# Recognition of a Helical Groove on Mediator Subunit 31 by a Three-Helix Minibinder

The surface covered by this binder was mostly helical. Aromatic and aliphatic side chains made up much of it, with a few charged residues among them, and a short loop of threonines and a proline lay at one edge. It belonged to subunit 31 of the Mediator complex of RNA polymerase II transcription, from the fungal group leotiomyceta. Mediator relays signals from gene regulators to the polymerase.

Target sequence: MTTTTTPTRFELELEFVSMLASPTYLSYLASTKILQQPQFVAYLDYLQYWTRPPYVQYLVYPVATLHVLELLQREDFRKDILNPQVVSKLAEELLEGSKRRS

Starting binder, 88 residues: SLSPEKKEKVKEIEKKIKEELHKLMLEFKNAKEKKEKEEKYKKYRKKEEEILEEVKSVLGEEDKEEIEKLLILIKIAMVKALFQSPPQ

Every structure and every effect on binding described here was computed from models, not measured, and should be read as a prediction.

In the starting model, the binder's third helix did most of the work. Its Ile72 lay against target Tyr25 and Tyr28, its Lys75 formed a salt bridge with target Glu15, and its Phe83 sat among target Ile34, Gln39, Phe40 and Tyr43. Leu82 contacted target Leu12 and Tyr43, while its backbone hydrogen-bonded to target Arg9. From the first two helices, Phe28, Glu38 and Tyr41 reached the target's threonine-proline loop.

Each candidate below was built on the best design so far and compared with it. Its mutations were kept only if binding was predicted to improve.

## p.Ile72Phe

Position 72 lies on the binder's third helix, where Ile72 touched target Tyr25 and Tyr28. On this prediction, p.Ile72Phe would make binding stronger, and the candidate became the best design so far. Phe72 kept both tyrosines and added target Met19, Leu29 and Thr32. Phe83 also gained a backbone hydrogen bond to target Gln39, while Ile76 gave up its contact with target Leu29. The likely reason is that a larger, aromatic side chain suited this ring-rich, greasy patch.

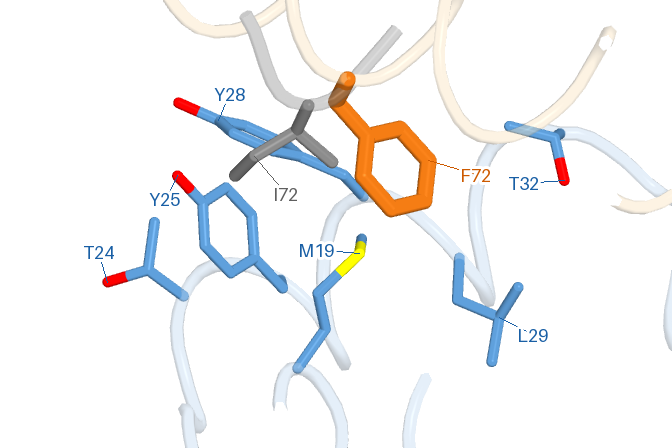
p.Ile72Phe beside target Met19, Thr24, Tyr25, Tyr28, Leu29 and Thr32, with the old side chain in gray, the new one in orange and the target's residues in blue. In every panel, a dashed line is a polar contact in that particular model; the text goes by what most predictions agree on, which may be fewer bonds.

## p.Lys37Arg + p.Met78Arg

Lys37, on the second helix, made only slight contact with target Thr6. Met78, on the third, rested on target Leu12. Adding p.Lys37Arg + p.Met78Arg to the binder should make binding tighter, and both mutations were carried forward. Arg37 touched target Thr6 and Pro7 lightly. Arg78 stayed on target Leu12 and formed a salt bridge with target Glu15, a bond that Lys75 gave up; Phe83 lost its backbone bond to target Gln39. The new charge pairing at Arg78 may have helped, but the two mutations were not separated.

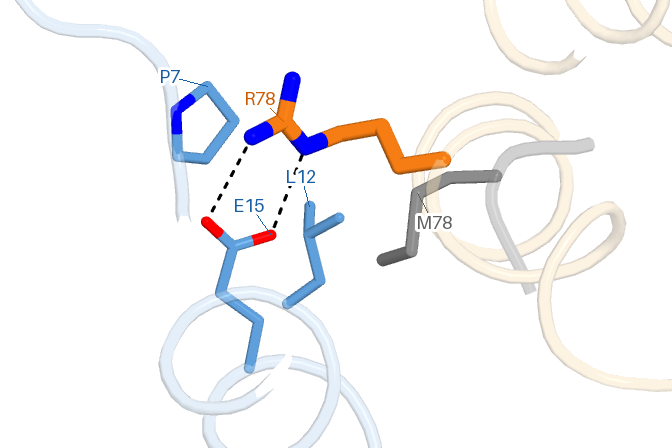
p.Met78Arg with target Pro7, Leu12 and Glu15.

## p.Lys69Leu + p.Val79Leu

Both positions are on the third helix. Lys69 lay against target Tyr28, and Val79 against target Leu12 and Phe16. For this binder, p.Lys69Leu + p.Val79Leu was predicted to hinder binding severely. Leu69 still met target Tyr28. Leu79 kept target Phe16 and reached Phe40 and Tyr43, but left Leu12. Lys75 even recovered its salt bridge with target Glu15. The contacts do not explain so large a loss, though the extra bulk of leucine at position 79 may have been poorly accommodated.

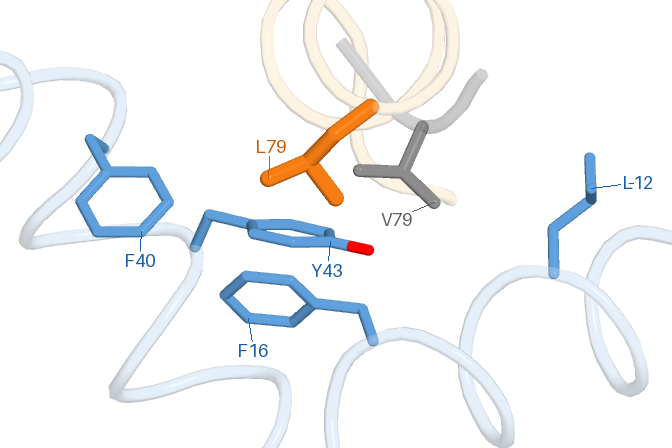
p.Val79Leu with target Leu12, Phe16, Phe40 and Tyr43.

## p.Arg37Lys + p.Phe72His

This candidate restored the original lysine at position 37, where Arg37 had touched target Thr6 and Pro7 slightly. It also replaced Phe72, which was in contact with target Met19, Tyr25, Tyr28, Leu29 and Thr32. When p.Arg37Lys + p.Phe72His was put into the binder, predicted affinity for the target fell steeply. His72 held only the two tyrosines, and Lys37 only a slight touch on Thr6. Ile76 moved onto target Tyr25, Tyr28 and Leu29, which did not compensate. The more polar histidine probably suited the greasy patch less well, although this pair alone could not assign the blame.

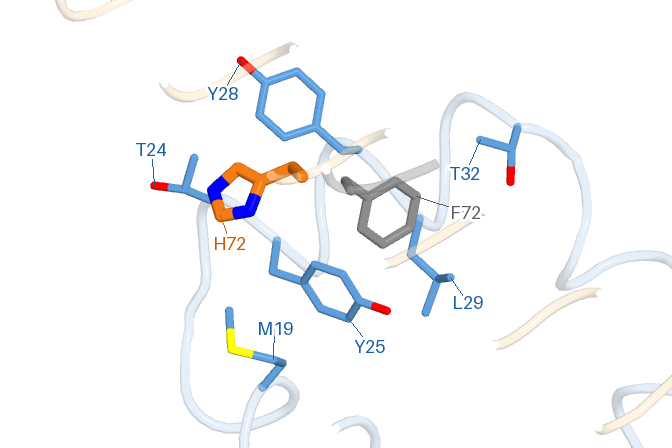
p.Phe72His with target Met19, Thr24, Tyr25, Tyr28, Leu29 and Thr32.

## p.Phe72Asp + p.Phe83Tyr

Phe72 was again replaced, this time together with Phe83, which sat against target Ile34, Phe40 and Tyr43 near the end of the third helix. With p.Phe72Asp + p.Phe83Tyr introduced, the predicted verdict for binding was marked impairment. Asp72 retained only target Tyr28. Tyr83, by contrast, kept its neighbors, added target Gln39 and hydrogen-bonded to target Gln37, with a further backbone bond to Gln39. A charged side chain in a nonpolar patch is the likelier culprit, but p.Phe83Tyr was never tested alone.

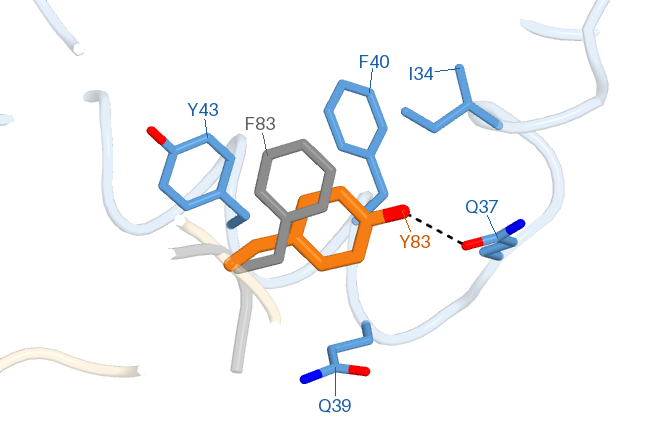
p.Phe83Tyr with target Ile34, Gln37, Gln39, Phe40 and Tyr43.

## p.Arg45Tyr

Arg45, on the second helix, had no steady contact with the target. Introduced into the best design so far, p.Arg45Tyr produced a predicted loss in binding to the target. Tyr45 made no steady contact either. Elsewhere, Phe72 lost target Thr32 and the binder's Pro86 lost target Tyr46. These distant changes offer no clear explanation.

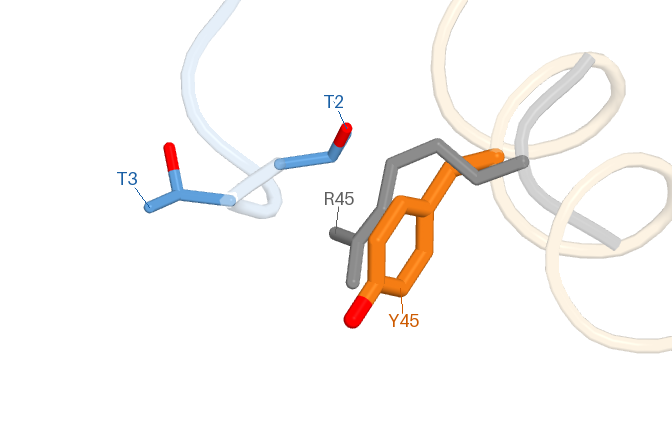
p.Arg45Tyr near target Thr2 and Thr3.

## p.Arg37Phe + p.Val79Phe

Arg37 touched target Thr6 and Pro7 lightly, while Val79 lay against target Leu12 and Phe16. On this prediction, p.Arg37Phe + p.Val79Phe would make binding far weaker. The model did not settle on a trustworthy placement of the binder, so no new contacts can be read for either phenylalanine. Phenylalanine is much larger than valine, and crowding at position 79 is one possibility, but the pair leaves the cause open.

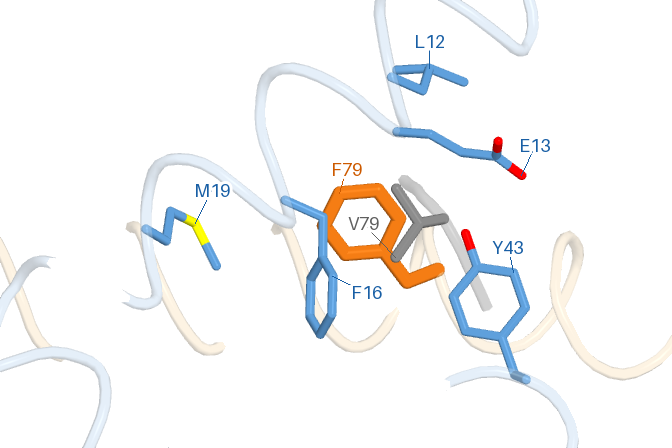
p.Val79Phe with target Leu12, Glu13, Phe16, Met19 and Tyr43.

## p.Phe72Asn

Here Phe72 was changed alone, from its contacts with target Met19, Tyr25, Tyr28, Leu29 and Thr32. Adding p.Phe72Asn to the binder should make binding much weaker. Asn72 only grazed target Thr24 and Tyr25. Ile76 gained both tyrosines and Phe83 regained its backbone bond to Gln39, yet neither offset the loss. Asparagine is small and polar, a poor substitute for an aromatic ring on this surface.

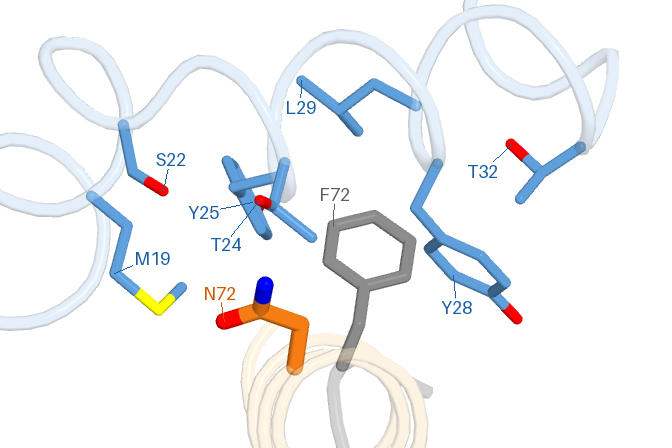
p.Phe72Asn with target Met19, Ser22, Thr24, Tyr25, Tyr28, Leu29 and Thr32.

## p.Leu73Ser

Leu73, next to Phe72 on the third helix, made only slight contact with target Thr32. For this binder, p.Leu73Ser was predicted to hinder binding strongly. Ser73 brushed target Tyr28 instead, and the whole binder shifted on the target. Lys75 regained its salt bridge with target Glu15 and Phe83 regained contact with Gln39, so the listed contacts do not account for the fall. Exchanging a greasy side chain for a small polar one may have unsettled the binder itself.

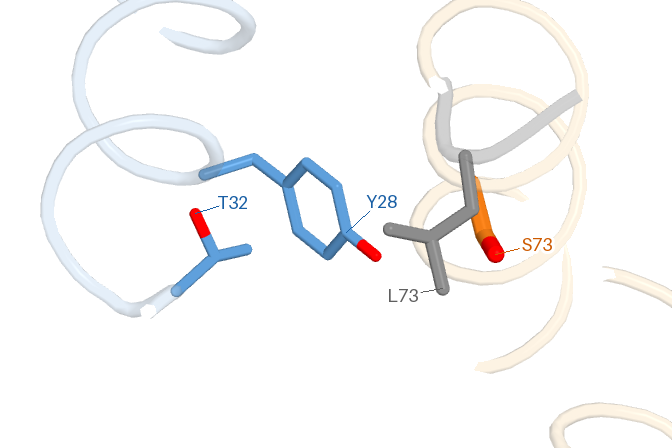
p.Leu73Ser with target Tyr28 and Thr32.

## p.Phe28Leu

On the first helix, Phe28 lay against target Thr6 and Pro7. When p.Phe28Leu was put into the binder, predicted affinity for the target dropped sharply. Leu28 kept Thr6 but lost Pro7, and Pro86 lost its contact with target Tyr46. Leucine is nonpolar too, so the missing aromatic ring, which can stack well on proline, is the plausible reason.

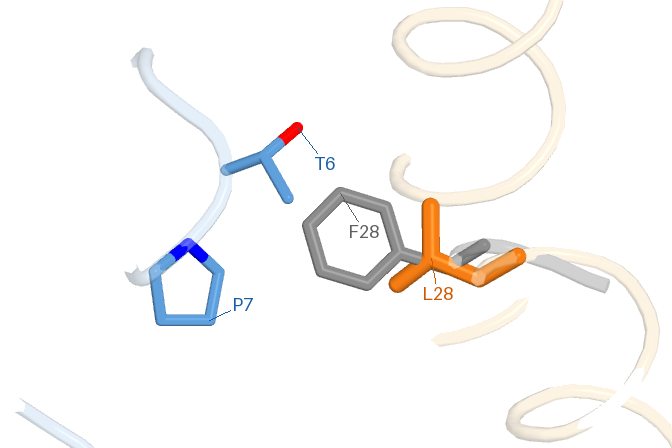
p.Phe28Leu with target Thr6 and Pro7.

## p.Phe28Lys

The same Phe28, with the same two target contacts, was next replaced by a charged residue. With p.Phe28Lys introduced, the predicted verdict for binding was impairment, though less severe than with leucine. Lys28 also kept target Thr6 and lost Pro7. Lys75 regained its salt bridge with target Glu15, while Phe72 lost Thr32. Loss of the aromatic contact with Pro7 again fits the result.

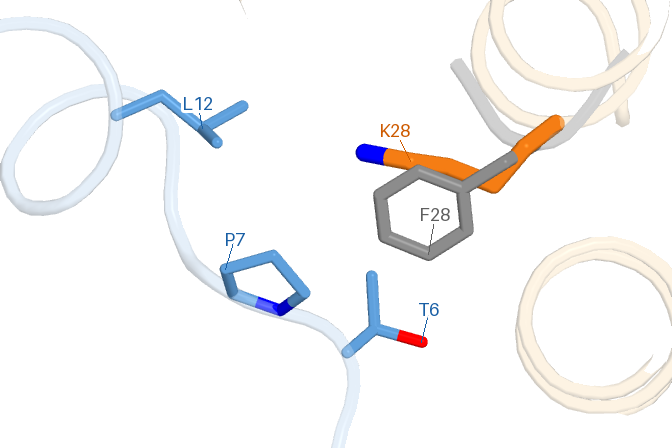
p.Phe28Lys with target Thr6, Pro7 and Leu12.

## p.Phe72His

Histidine returned at position 72, now with Arg37 left in place. Phe72 still met target Met19, Tyr25, Tyr28, Leu29 and Thr32. Introduced into the best design so far, p.Phe72His produced a large predicted loss in binding to the target. His72 touched target Thr24, Tyr25 and Tyr28 but abandoned Met19, Leu29 and Thr32. The substitution was therefore harmful by itself in the model, probably because histidine is smaller and more polar than phenylalanine.

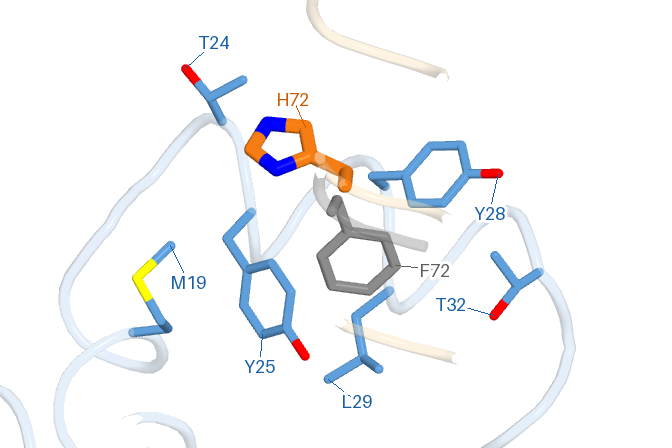
p.Phe72His, tested alone, with target Met19, Thr24, Tyr25, Tyr28, Leu29 and Thr32.

## p.Glu38Phe

Glu38, on the second helix, made slight contact with target Thr6. On this prediction, p.Glu38Phe would make binding far weaker. Phe38 actually touched more of the loop, meeting target Thr4 and Thr6. Meanwhile, Phe72 lost Thr32, Ile76 lost Phe16 and Arg78 lost Leu12. A large nonpolar ring may have been a poor match for polar threonines, and its added contact did not rescue the candidate.

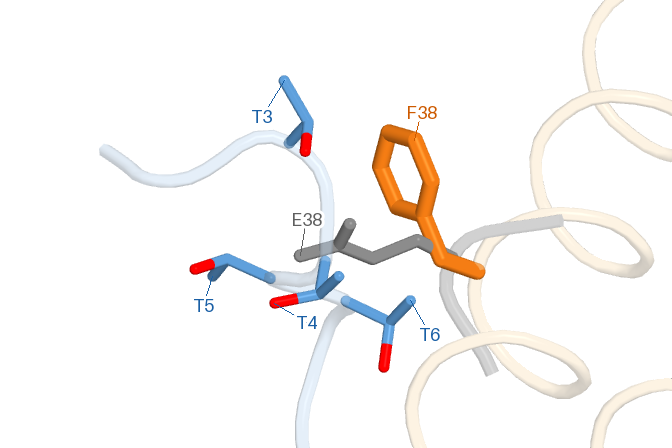
p.Glu38Phe with target Thr3, Thr4, Thr5 and Thr6.

## p.Leu82His

Leu82, on the third helix, contacted target Arg9, Leu12, Glu13 and Tyr43, and its backbone hydrogen-bonded to Arg9. Adding p.Leu82His to the binder should make binding weaker. His82 kept only its contact with target Arg9, and the backbone bond disappeared. A more polar side chain was probably less at home beside Leu12 and Tyr43.

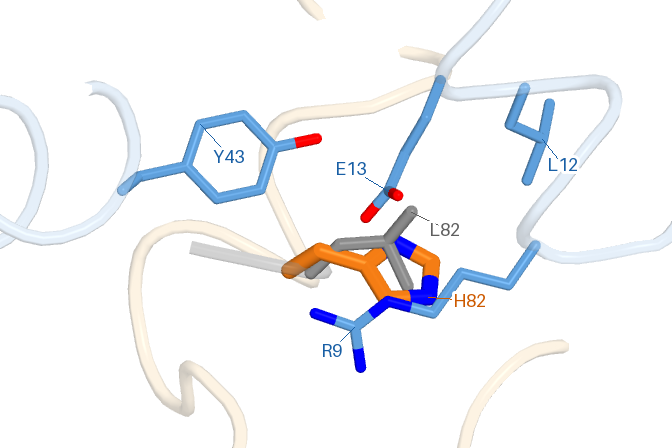
p.Leu82His with target Arg9, Leu12, Glu13 and Tyr43.

## p.Glu38Arg

Position 38 was revisited with the opposite charge, replacing a Glu38 that only skimmed target Thr6. For this binder, p.Glu38Arg was predicted to hinder binding. Arg38 lightly touched target Thr4 and Thr6. Phe83 gained Gln39, but Phe72, Lys75 and Ile76 each lost a contact, with target Thr32, Tyr25 and Phe16 respectively. The local change was too small to explain the result.

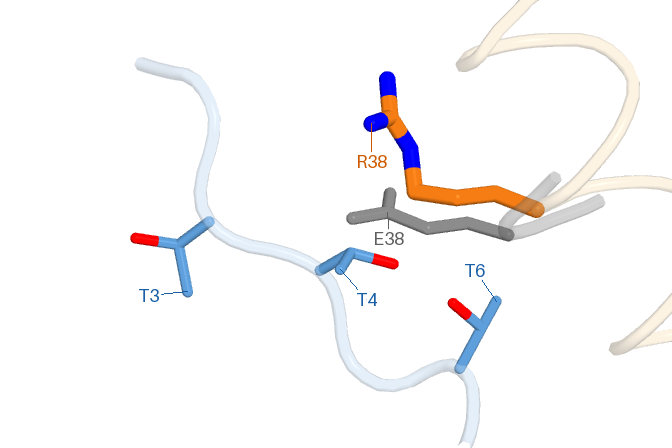
p.Glu38Arg with target Thr3, Thr4 and Thr6.

## p.Lys29Leu

Lys29, on the first helix, had no steady contact with the target. When p.Lys29Leu was put into the binder, predicted affinity for the target rose, and this candidate became the best design so far. Leu29 made slight contact with target Leu12. Lys75 regained its salt bridge with target Glu15, and Phe83 regained both its contact with Gln39 and its backbone bond there. Met25 and Arg78 let go of Leu12, and Ile76 of Phe16. A nonpolar side chain near target Leu12 is a reasonable, if partial, explanation.

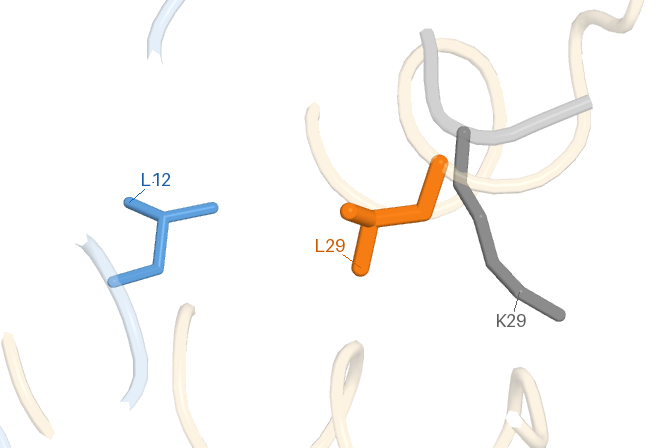
p.Lys29Leu with target Leu12.

## p.Tyr41Ile

Tyr41, on the second helix, rested on target Thr6 and Pro7. With p.Tyr41Ile introduced, the predicted verdict for binding was essentially no change, so the tyrosine was retained. Ile41 kept Pro7 and lost Thr6, while the side chain of Arg45 gained a hydrogen bond to the backbone of target Thr5. That new bond may have balanced the lost contact.

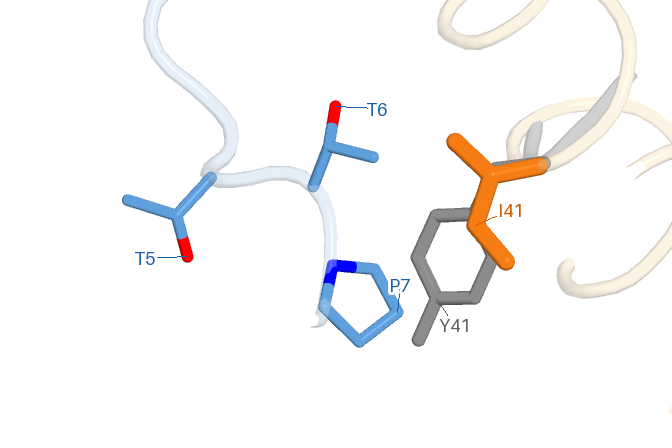
p.Tyr41Ile with target Thr5, Thr6 and Pro7.

## p.Met25Trp + p.Gln84Asn

Met25, on the first helix, grazed target Leu12, and Gln84, on the third, grazed target Gln39. Introduced into the best design so far, p.Met25Trp + p.Gln84Asn produced a large predicted loss in binding to the target. Trp25 contacted target Pro7 and Leu12 more fully, and Asn84 still brushed Gln39. However, Lys75 lost its salt bridge with Glu15 and Phe83 its backbone bond to Gln39. The bulky tryptophan may have disturbed the fit, but the pair was not separated.

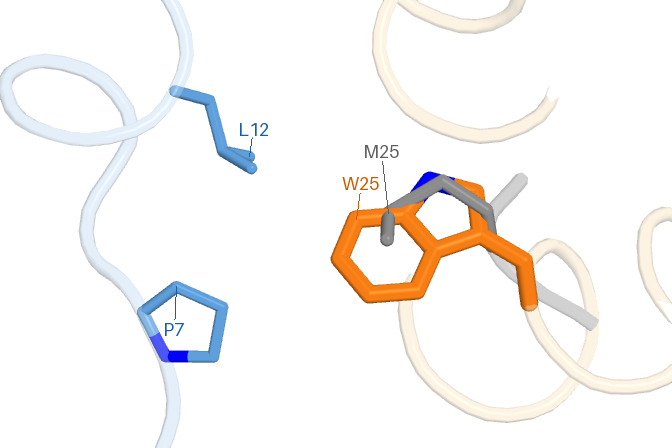
p.Met25Trp with target Pro7 and Leu12.

## p.Phe72Leu + p.Phe83Lys

Phe72 met target Met19, Tyr25, Tyr28 and Leu29. Phe83 met Ile34, Gln39, Phe40 and Tyr43, with a backbone bond to Gln39. On this prediction, p.Phe72Leu + p.Phe83Lys would make binding much weaker. Leu72 held only target Tyr25. Lys83 kept Ile34, Phe40 and Tyr43 but lost Gln39 altogether, and the salt bridge from Lys75 to Glu15 vanished. Two aromatic rings were lost at once, which fits the fall without dividing the blame.

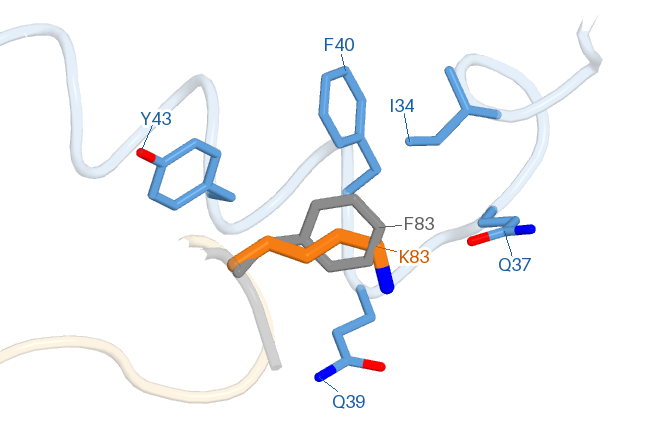
p.Phe83Lys with target Ile34, Gln37, Gln39, Phe40 and Tyr43.

## The Best Design Overall

The best design overall was the p.Lys29Leu candidate, which combined p.Lys29Leu + p.Lys37Arg + p.Ile72Phe + p.Met78Arg. Its binding was predicted to be far stronger than that of the starting design, and its interface was modelled with confidence.

Final binder: SLSPEKKEKVKEIEKKIKEELHKLMLEFLNAKEKKEREEKYKKYRKKEEEILEEVKSVLGEEDKEEIEKLLFLIKIARVKALFQSPPQ

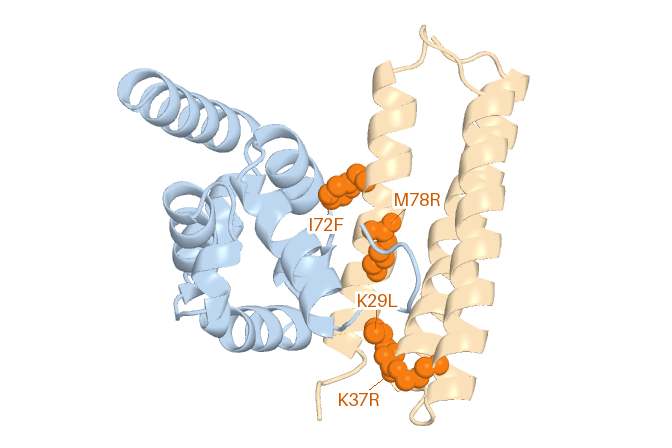
The whole final complex, with the target in pale blue, the binder in pale orange and the side chains that differ from the start as orange spheres.

## What This Target Wants from a Binder

The predictions favor a third helix that carries the interface, with phenylalanine at position 72 against target Met19, Tyr25, Tyr28 and Leu29. Isoleucine was weaker there, and histidine and asparagine each failed alone. Aspartate and leucine also failed, but only in pairs.

Leucine is favored at position 82, beside target Leu12 and Tyr43, and at position 73, despite its slight contact. Phenylalanine at 83 and valine at 79 are sensible to keep, though their replacements were tested only alongside other mutations. Near target Glu15, positive side chains at 75 and 78 look suitable. The benefit of Arg78 was never separated from that of Arg37, and a salt bridge from Lys75 also appeared in candidates that fared badly.

On the first helix, the predictions favor phenylalanine at 28, against target Thr6 and Pro7, and leucine at 29, near target Leu12. On the second, glutamate at 38 outperformed both phenylalanine and arginine, whereas position 41 accepted either tyrosine or isoleucine. Arg45 is best left alone, for reasons the contacts do not reveal.

Above all, the predictions advise against polar replacements in the patch around position 72, and against judging a mutation by added contact alone: Phe38 and Trp25 both touched more of the target in candidates predicted to bind far less well.